Q: A phenylalanine on one of the target's helices lies against several side chains of the starting nanobody. The target is a DUF7674 domain-containing protein from Chryseobacterium.

Its sequence is: MTRTYIINQIDAVFDLLVSDSSYLKKKWSKYYNTEYKDNCERLLYFDMMAISAFIIKLFQKKKSKALQSFFDKVEIILNDADSEVKNLILAGLIEGIQQICPYKKIDMRYEFDTWLSPLTKKHWDKLTGFYKFD

The starting binder is: EVQLLESGGGEVQPGGSLRLSCAASGFTDGVFFQSWYRQAPGKQREWVSHIRGDEGTRYAESVKGRFTISRDNAKNTLYLQMSSLRAEDTAVYYCARFHLNRGKPGAVWGQGTLVTVKP

Predicted complex (target, then binder):
């Protein structure tokens, strides 16, 4: 399978993740056009980190319905995706959100629970275990 | 301003080893993803490995078991230990770091260091 074919399938994942939020679509489009304006190769894990930053912003703005819709899509992807897409979601998106949490004084153990469906919650909690809390 | 400078590239025989370094300057606190990429002649730049701010590492399938990413925070330096090198590993190797600048995510790149594995 060529790298171009894999990228096209992964772009469908990004499109799905941002599909129900005008905020996410706008921020994603601006990020994409800025980072790839010169026909640069894709930086998939950084792309997911950018989505993570946008999710933190939605959290700070208390946009609960947008967050619920987003994490519903994460749950669908984790249930259906192959291992490469799963790794991108877990190591890019989820770890990306969690890495930002300390800098924004957000307690990752509890403050996202409302929006996390069962499979996402299971992975979220496992990844939280790599952090030390007082 | 953050700057990244790679070094340690060179010519090596198949099966040999090299250690690449990426020295950072102008770093602020709050280290996020740091990564290695490579670009072979005539090909797109491809991801090789990354390390999270605290410890987690990931590798492209083509380099698993042969390459090890690490970081020395005291020296502000990212490393890539390469072993069991093959001709297809010949490429310019770049380090990159994710940033958030006033809420605008993006990447900072180094200039690259050439690794040549002789046929």
């Amino acid at each position: 399978m060529t790298r171009t074919y894999i990228i096209n399938q992964i772009d469908a994942v990004f499109d799905l993740l941002v599909s129900d939020s005008s905020y996410l679509k706008k921020k994603w489009s601006k990020y994409y056009n800025t980072e790839y304006k010169d026909n640069c190769e894709r930086l998939l894990y950084f792309d997911m980190m950018a989505i993570s930053a946008f999710i933190i912003k939605l959290f700070q703005k208390k946009k609960s319905k947008a967050l619920q819709s987003f994490f519903d899509k994460v749950e669908i992807i984790l249930n259906d995706a192959d291992s490469e897409v799963k790794n991108l979601i877990l190591a890019g998106l989820i770890e990306g959100i969690q890495q930002i949490c300390p800098y924004k004084k957000i307690d990752m153990r509890y403050e996202f629970d409302t929006w996390l469906s069962p499979l996402t919650k299971k992975h979220w909690d496992k990844l939280t275990g790599f952090y030390k809390f007082d | 301003e953050v700057q990244l400078l790679e070094s340690g590239g060179g010519e090596v025989q198949p099966g040999g080893s090299l250690r690449l370094s990426c020295a950072a300057s102008g770093f602020t606190d709050g280290v996020f993803f740091q990564s290695w990429y490579r670009q072979a002649p005539g090909k797109q730049r491809e991801w090789v490995s990354h390390i999270r701010g605290d410890e987690g590492t990931r590798y492209a399938e083509s380099v698993k078991g042969r390459f090890t990413i690490s970081r020395d925070n005291a020296k502000n330096t990212l490393y890539l230990q390469m072993s069991s090198l093959r001709a297809e590993d010949t490429a310019v190797y770049y380090c990159a770091r994710f940033h958030l600048n006033r809420g605008k995510p993006g990447a900072v790149w180094g200039q690259g260091t050439l690794v040549t594995v002789k046929p």

How do the two meet?

A: That residue is target Phe46, numbering sequentially along each chain rather than by an antibody scheme. Binder Phe33, Ser35, Ala96, Phe98 and Ala107 surround it. All structures here come from a model, and all effects on binding are predicted by evaluating them, not measured. Each round starts from the best design so far, the incumbent, and is compared with it.

Q: What does serine do in place of binder Asp54, a CDR2 residue that grazes target Phe130 and Tyr131?

A: Predicted binding is essentially unchanged, so aspartate stays. Serine just brushes Phe130, suggesting that neither side chain contributes much in this pose.

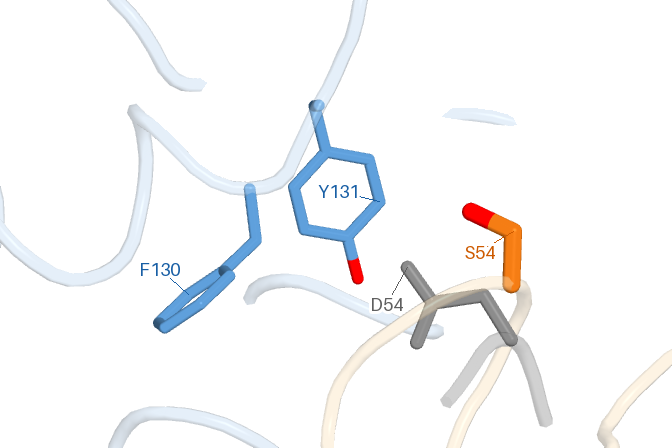
Serine in place of binder Asp54 near target Phe130 and Tyr131, with the old side chain gray, the new one orange and target residues blue. In every panel, a dashed line is a polar contact in that particular model; the text follows the consensus of the predictions, so the two can differ.

Q: What about valine in place of His50 plus methionine in place of Arg52? In CDR2, the histidine rests on target Tyr45, while the arginine contacts target Gln99 and forms a salt bridge with Glu95.

A: The pair ranks far worse, and the model cannot place the binder reliably. Losing the ring contact, the charge pairing or both could be responsible.

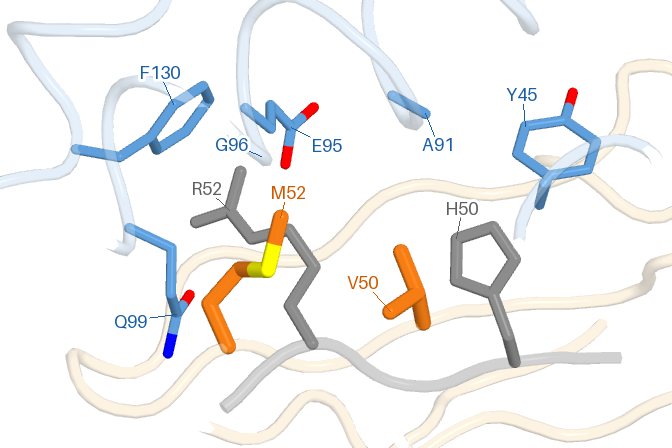
Valine and methionine in place of binder His50 and Arg52, near target Tyr45, Glu95 and Gln99.

Q: Binder Phe98, in CDR3, lies against target Phe46, Met49 and Ala50. What happens with leucine in its place?

A: Predicted binding is weaker, with no dependable pose. Leucine is also hydrophobic, but probably cannot cover this patch as the larger, flat ring does.

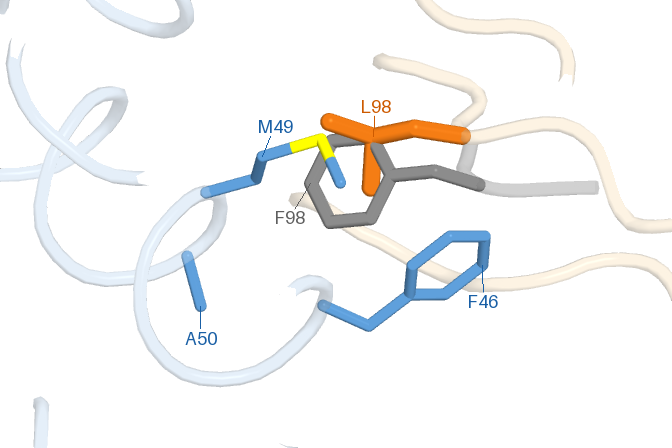
Leucine in place of binder Phe98, with target Phe46, Met49 and Ala50.

Q: And proline in place of Gly30, a CDR1 residue that only skims target Tyr103?

A: Predicted affinity increases, and this becomes the incumbent. Proline rests against Tyr103. Its ring offers a nonpolar surface that glycine lacks, and may also steady the loop.

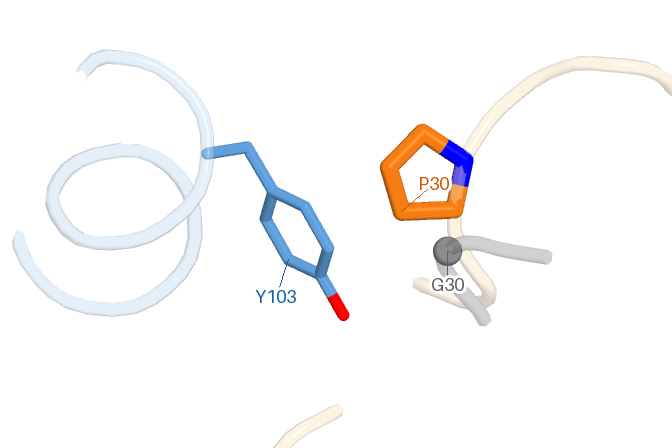
Proline in place of binder Gly30, beside target Tyr103.

Q: CDR3 has its own proline, touching target Tyr31, Ala50 and Phe54. How does asparagine in place of Pro105 fare?

A: It ranks far lower and yields no trustworthy pose. A polar amide is probably a poor match for this largely nonpolar surface, and the loop may miss proline's rigidity.

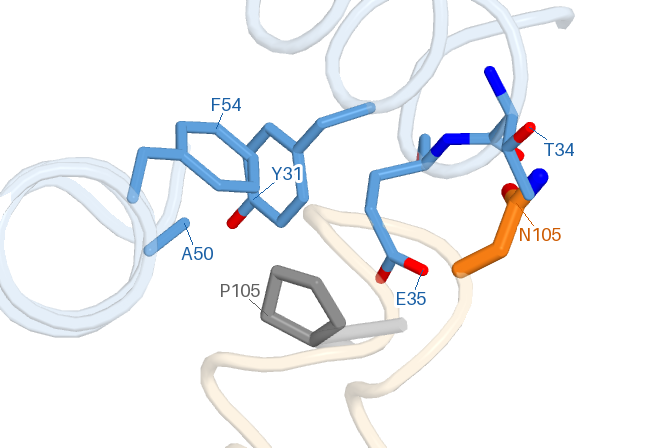
Asparagine in place of binder Pro105, laid onto the earlier pose near target Tyr31, Ala50 and Phe54.

Q: With Pro30 present, binder Phe98 still meets target Phe46, Met49 and Ala50. What does leucine in its place do now?

A: Predicted binding is again reduced, and the pose is uncertain. The preference for the ring appears to hold in both backgrounds.

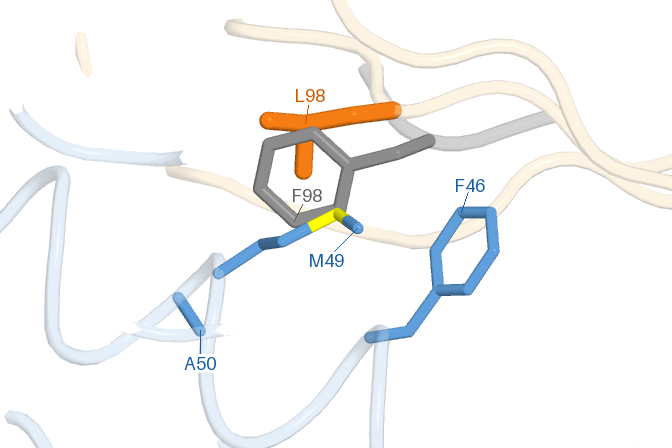
Leucine in place of binder Phe98, beside target Phe46, Met49 and Ala50.

Q: What about valine in place of Ala96, another CDR3 residue against target Phe46?

A: It ranks better and is carried forward. Valine also touches Phe46, and its two extra carbons plausibly fill the space more snugly. The gain comes despite lost contacts elsewhere, with target Glu41, Ala91 and Tyr131.

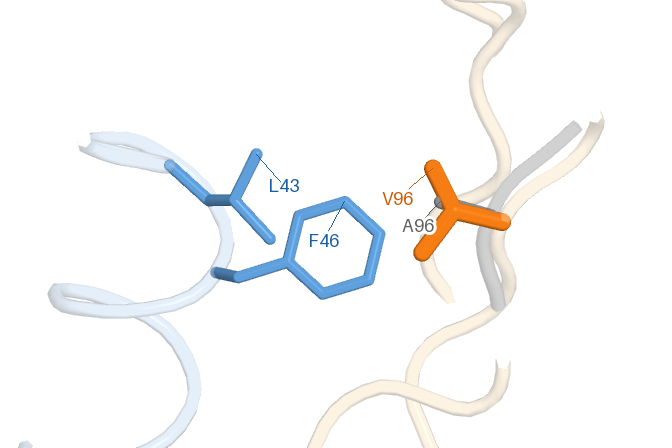
Valine in place of binder Ala96, with target Leu43 and Phe46.

Q: Binder Asp54 now sits near target Glu95, another negative charge. What comes of serine in its place?

A: The ranking is about the same, so the incumbent stands. Serine makes no lasting target contact, and binder Gly53 loses a backbone hydrogen bond to target Gln99. That loss may offset any relief from repulsion.

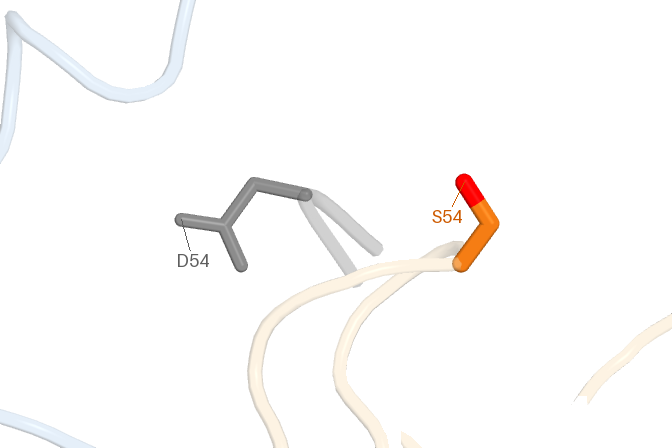
Serine in place of binder Asp54, with the old binder laid onto the new pose.

Q: And valine in place of binder Pro105, which now contacts target Ala50, Ala53 and Phe54?

A: Predicted affinity decreases. Valine reaches the same residues, and binder Asp29 and Leu100 gain contact with target Tyr103, so the contacts do not explain the drop. Taken with the asparagine result, it suggests that proline's shape or backbone constraint matters alongside its nonpolar character.

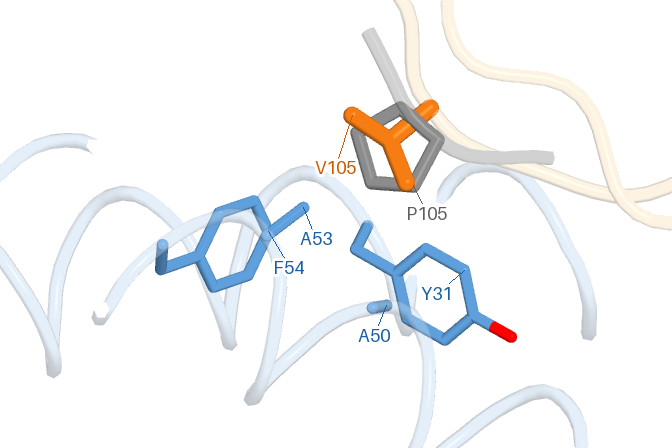
Valine in place of binder Pro105, near target Ala50, Ala53 and Phe54.

Q: What does arginine do in place of binder Phe98, the ring against target Phe46, Met49 and Ala50?

A: Predicted binding is far weaker. In a shifted pose, arginine still touches Phe46 and Met49, hydrogen bonds to the backbone of target Ala91 and Gly92, and pairs with Glu95. However, binder Pro30 leaves target Tyr103, and binder Phe32 leaves target Met49 and Ile100. The new polar bonds apparently cannot repay the lost nonpolar packing.

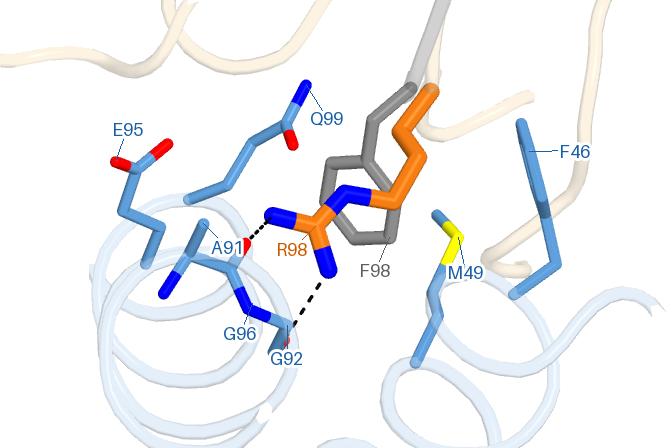
Arginine in place of binder Phe98 near target Phe46, Met49 and Glu95, with the old binder laid onto the new pose.

Q: Suppose leucine in place of binder Phe98, on that same patch, comes with alanine in place of Arg58, a CDR2 residue lightly touching target Tyr45 and Asn87?

A: The combination ranks far worse, without a reliable pose. Leucine alone is already unfavorable in earlier backgrounds. Removing the arginine may add to the cost, but that change is not isolated.

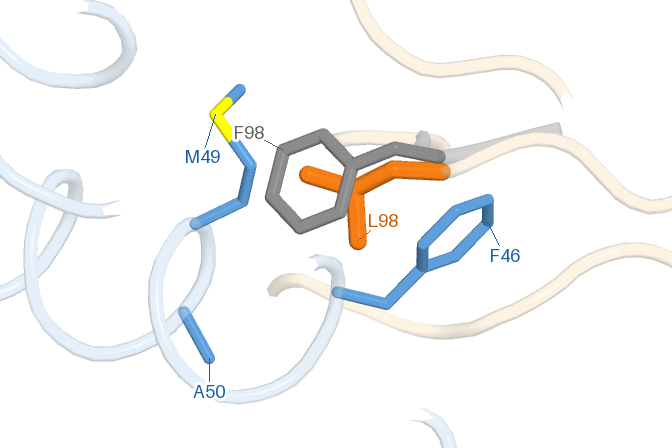
Leucine in place of binder Phe98, shown with target Phe46, Met49 and Ala50.

Q: Neither Arg102 nor Gly103 in CDR3 holds a steady target contact. What about aspartate in place of each?

A: Predicted binding is improved, and both join the incumbent. Asp102 grazes target Lys57, while Asp103 forms a salt bridge with it and a backbone hydrogen bond to target Lys27. Binder Asp29 also gains contact with target Tyr103. A more negative loop plausibly suits these lysines, though the credit belongs to the pair.

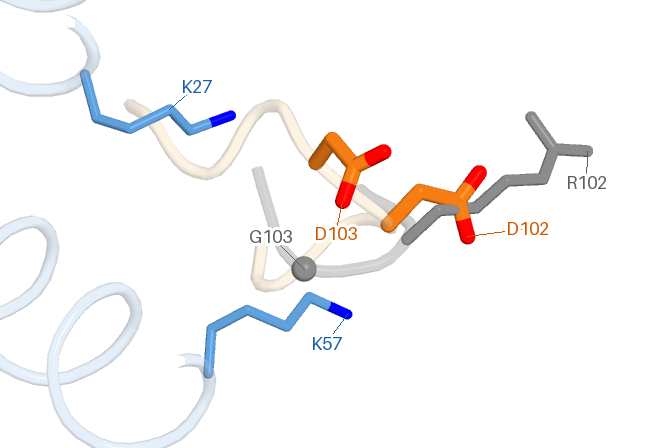
Aspartates in place of binder Arg102 and Gly103 near target Lys27 and Lys57, with the old binder laid onto the new pose.

Q: How does lysine fare in place of binder Phe98, which still rests on target Phe46, Met49 and Ala50?

A: Predicted affinity decreases sharply, and no convincing pose emerges. As with arginine, a flexible, charged side chain seems ill suited to this hydrophobic patch.

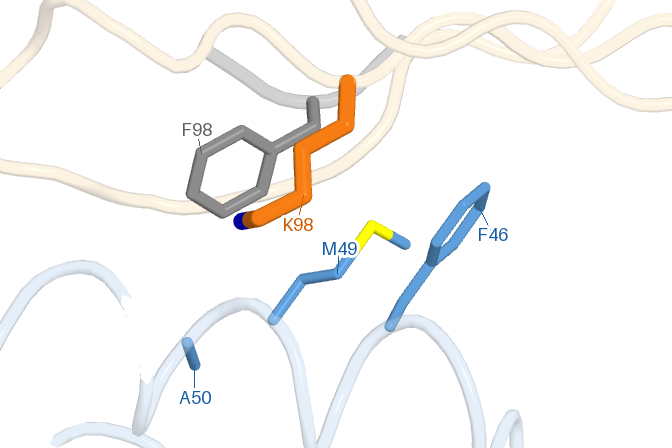
Lysine in place of binder Phe98, with target Phe46, Met49 and Ala50.

Q: What about isoleucine in place of Phe33 together with valine in place of Arg97? The CDR1 ring contacts target Tyr45, Phe46 and Met49, and the CDR3 arginine just reaches Phe46.

A: This ranks far lower. The pose moves, isoleucine keeps only Met49, and valine has no stable target contact. Binder Asp102 gains a salt bridge to target Lys57, but binder Asp29, Phe32 and His50 each lose packing. Either change could be behind the shift.

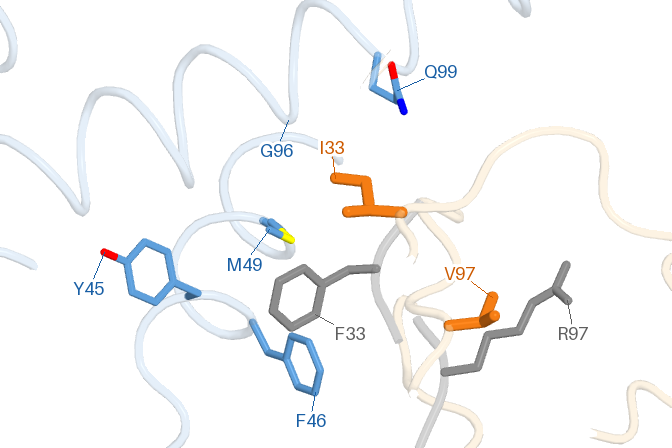
Isoleucine and valine in place of binder Phe33 and Arg97, near target Tyr45, Phe46 and Met49.

Q: In this incumbent, too, binder Asp54 lies close to the like charge of target Glu95. What does serine in its place do here?

A: Predicted binding is stronger, and serine is kept. It hydrogen bonds to Glu95 through both backbone and side chain, and lies against target Phe130. Binder Arg52 trades its Glu95 salt bridge for hydrogen bonds to target Gly92 and Gln99, and the backbone of binder Phe32 also bonds to Gln99. Binder Asp103 loses its bridge to target Lys57. Since the same change is neutral twice before, removing the charge seems insufficient, and the benefit probably depends on this network forming.

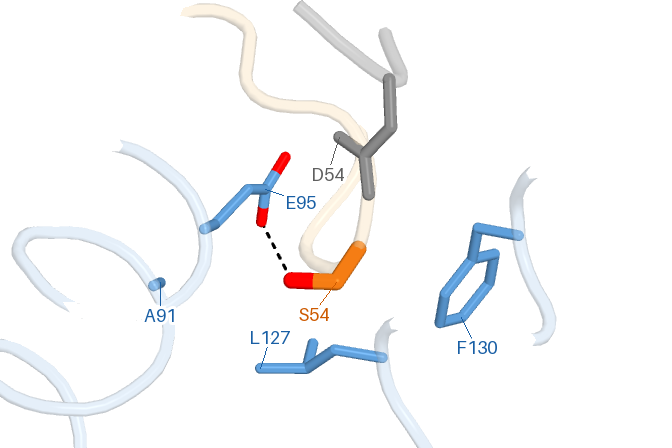
Serine in place of binder Asp54 near target Glu95 and Phe130, with the old binder laid onto the new pose.

Q: And leucine in place of binder Phe32, with lysine in place of Arg52? The CDR1 phenylalanine meets target Met49, Gln99 and Ile100, and the arginine engages target Ala91, Gly92, Glu95 and Gln99.

A: The design ranks worse. Leucine loses Ile100. Lysine forms a salt bridge with Glu95 but lacks the bonds to Gly92 and Gln99, and the backbones of binder Gly53 and Ser54 let go of Glu95. Reduced packing and a thinner polar network may both contribute.

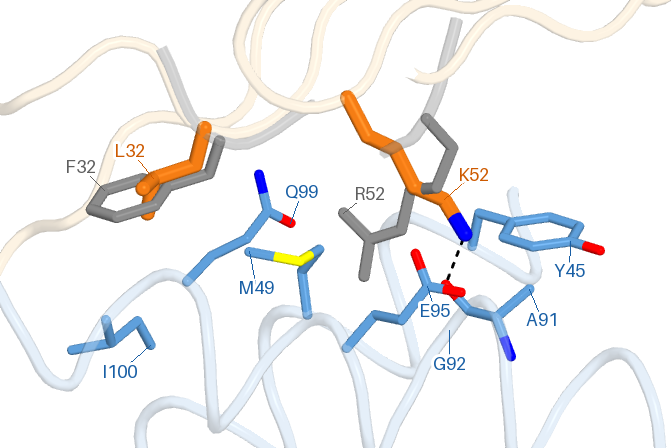
Leucine and lysine in place of binder Phe32 and Arg52, near target Met49, Glu95, Gln99 and Ile100.

Q: What about serine in place of binder Lys104, which brushes target Thr34 from CDR3?

A: Predicted affinity is about level, and lysine stays. Serine has no persistent target contact, so the position seems peripheral.

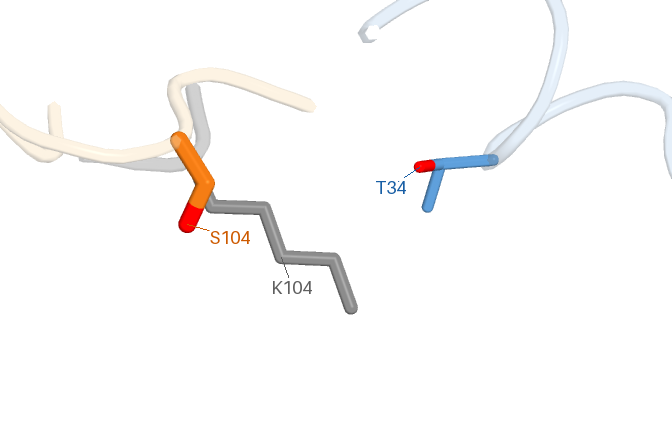
Serine in place of binder Lys104, near target Thr34.

Q: Binder Phe33 now lies on target Tyr45 and Phe46. What does isoleucine in its place do alone?

A: Predicted binding is roughly unchanged, so phenylalanine remains. Isoleucine keeps Phe46, while binder Ser35 loses it and binder Asp103 gains salt bridges to target Lys57 and Lys104, among other adjustments. This tolerance points to valine at 97, or the combination, as the likely problem in the earlier paired round, although the background differs at position 54.

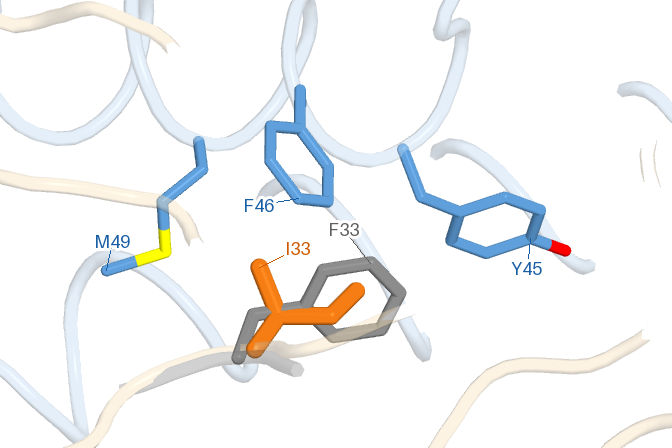
Isoleucine in place of binder Phe33, with target Tyr45, Phe46 and Met49.

Q: Which design ranks highest overall?

A: The one carrying Pro30, Ser54, Val96, Asp102 and Asp103. It ranks far better than the start, and its interface is modelled with confidence.

Its sequence is: EVQLLESGGGEVQPGGSLRLSCAASGFTDPVFFQSWYRQAPGKQREWVSHIRGSEGTRYAESVKGRFTISRDNAKNTLYLQMSSLRAEDTAVYYCVRFHLNDDKPGAVWGQGTLVTVKP

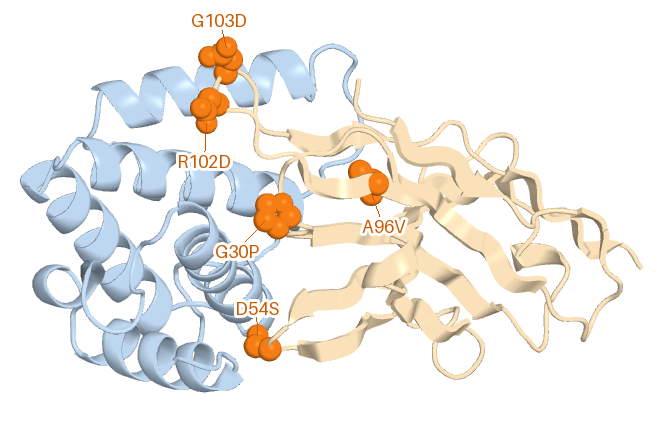
The whole final complex, with the target pale blue, the binder pale orange and side chains that differ from the start as orange spheres.

Q: What does this target want from a binder?

A: The predictions favor a hydrophobic core around target Phe46 and Met49, with an aromatic ring at binder position 98, valine over alanine at 96, and either phenylalanine or isoleucine at 33. They also favor binder prolines at 30, against target Tyr103, and at 105, against target Ala53 and Phe54.

Around that core, they favor an acidic pair at binder 102 and 103 near target Lys57, which pairs with Asp102 in the final model. In that background, serine at 54 is preferred as a hydrogen-bond partner for target Glu95. Binder Phe32, His50, Arg52 and Arg97 look worth keeping, though the evidence comes only from paired changes.

The predictions disfavor leucine at 98, valine at 105 and, more strongly, a positive charge at 98 or asparagine at 105, where the binder faces largely nonpolar surface.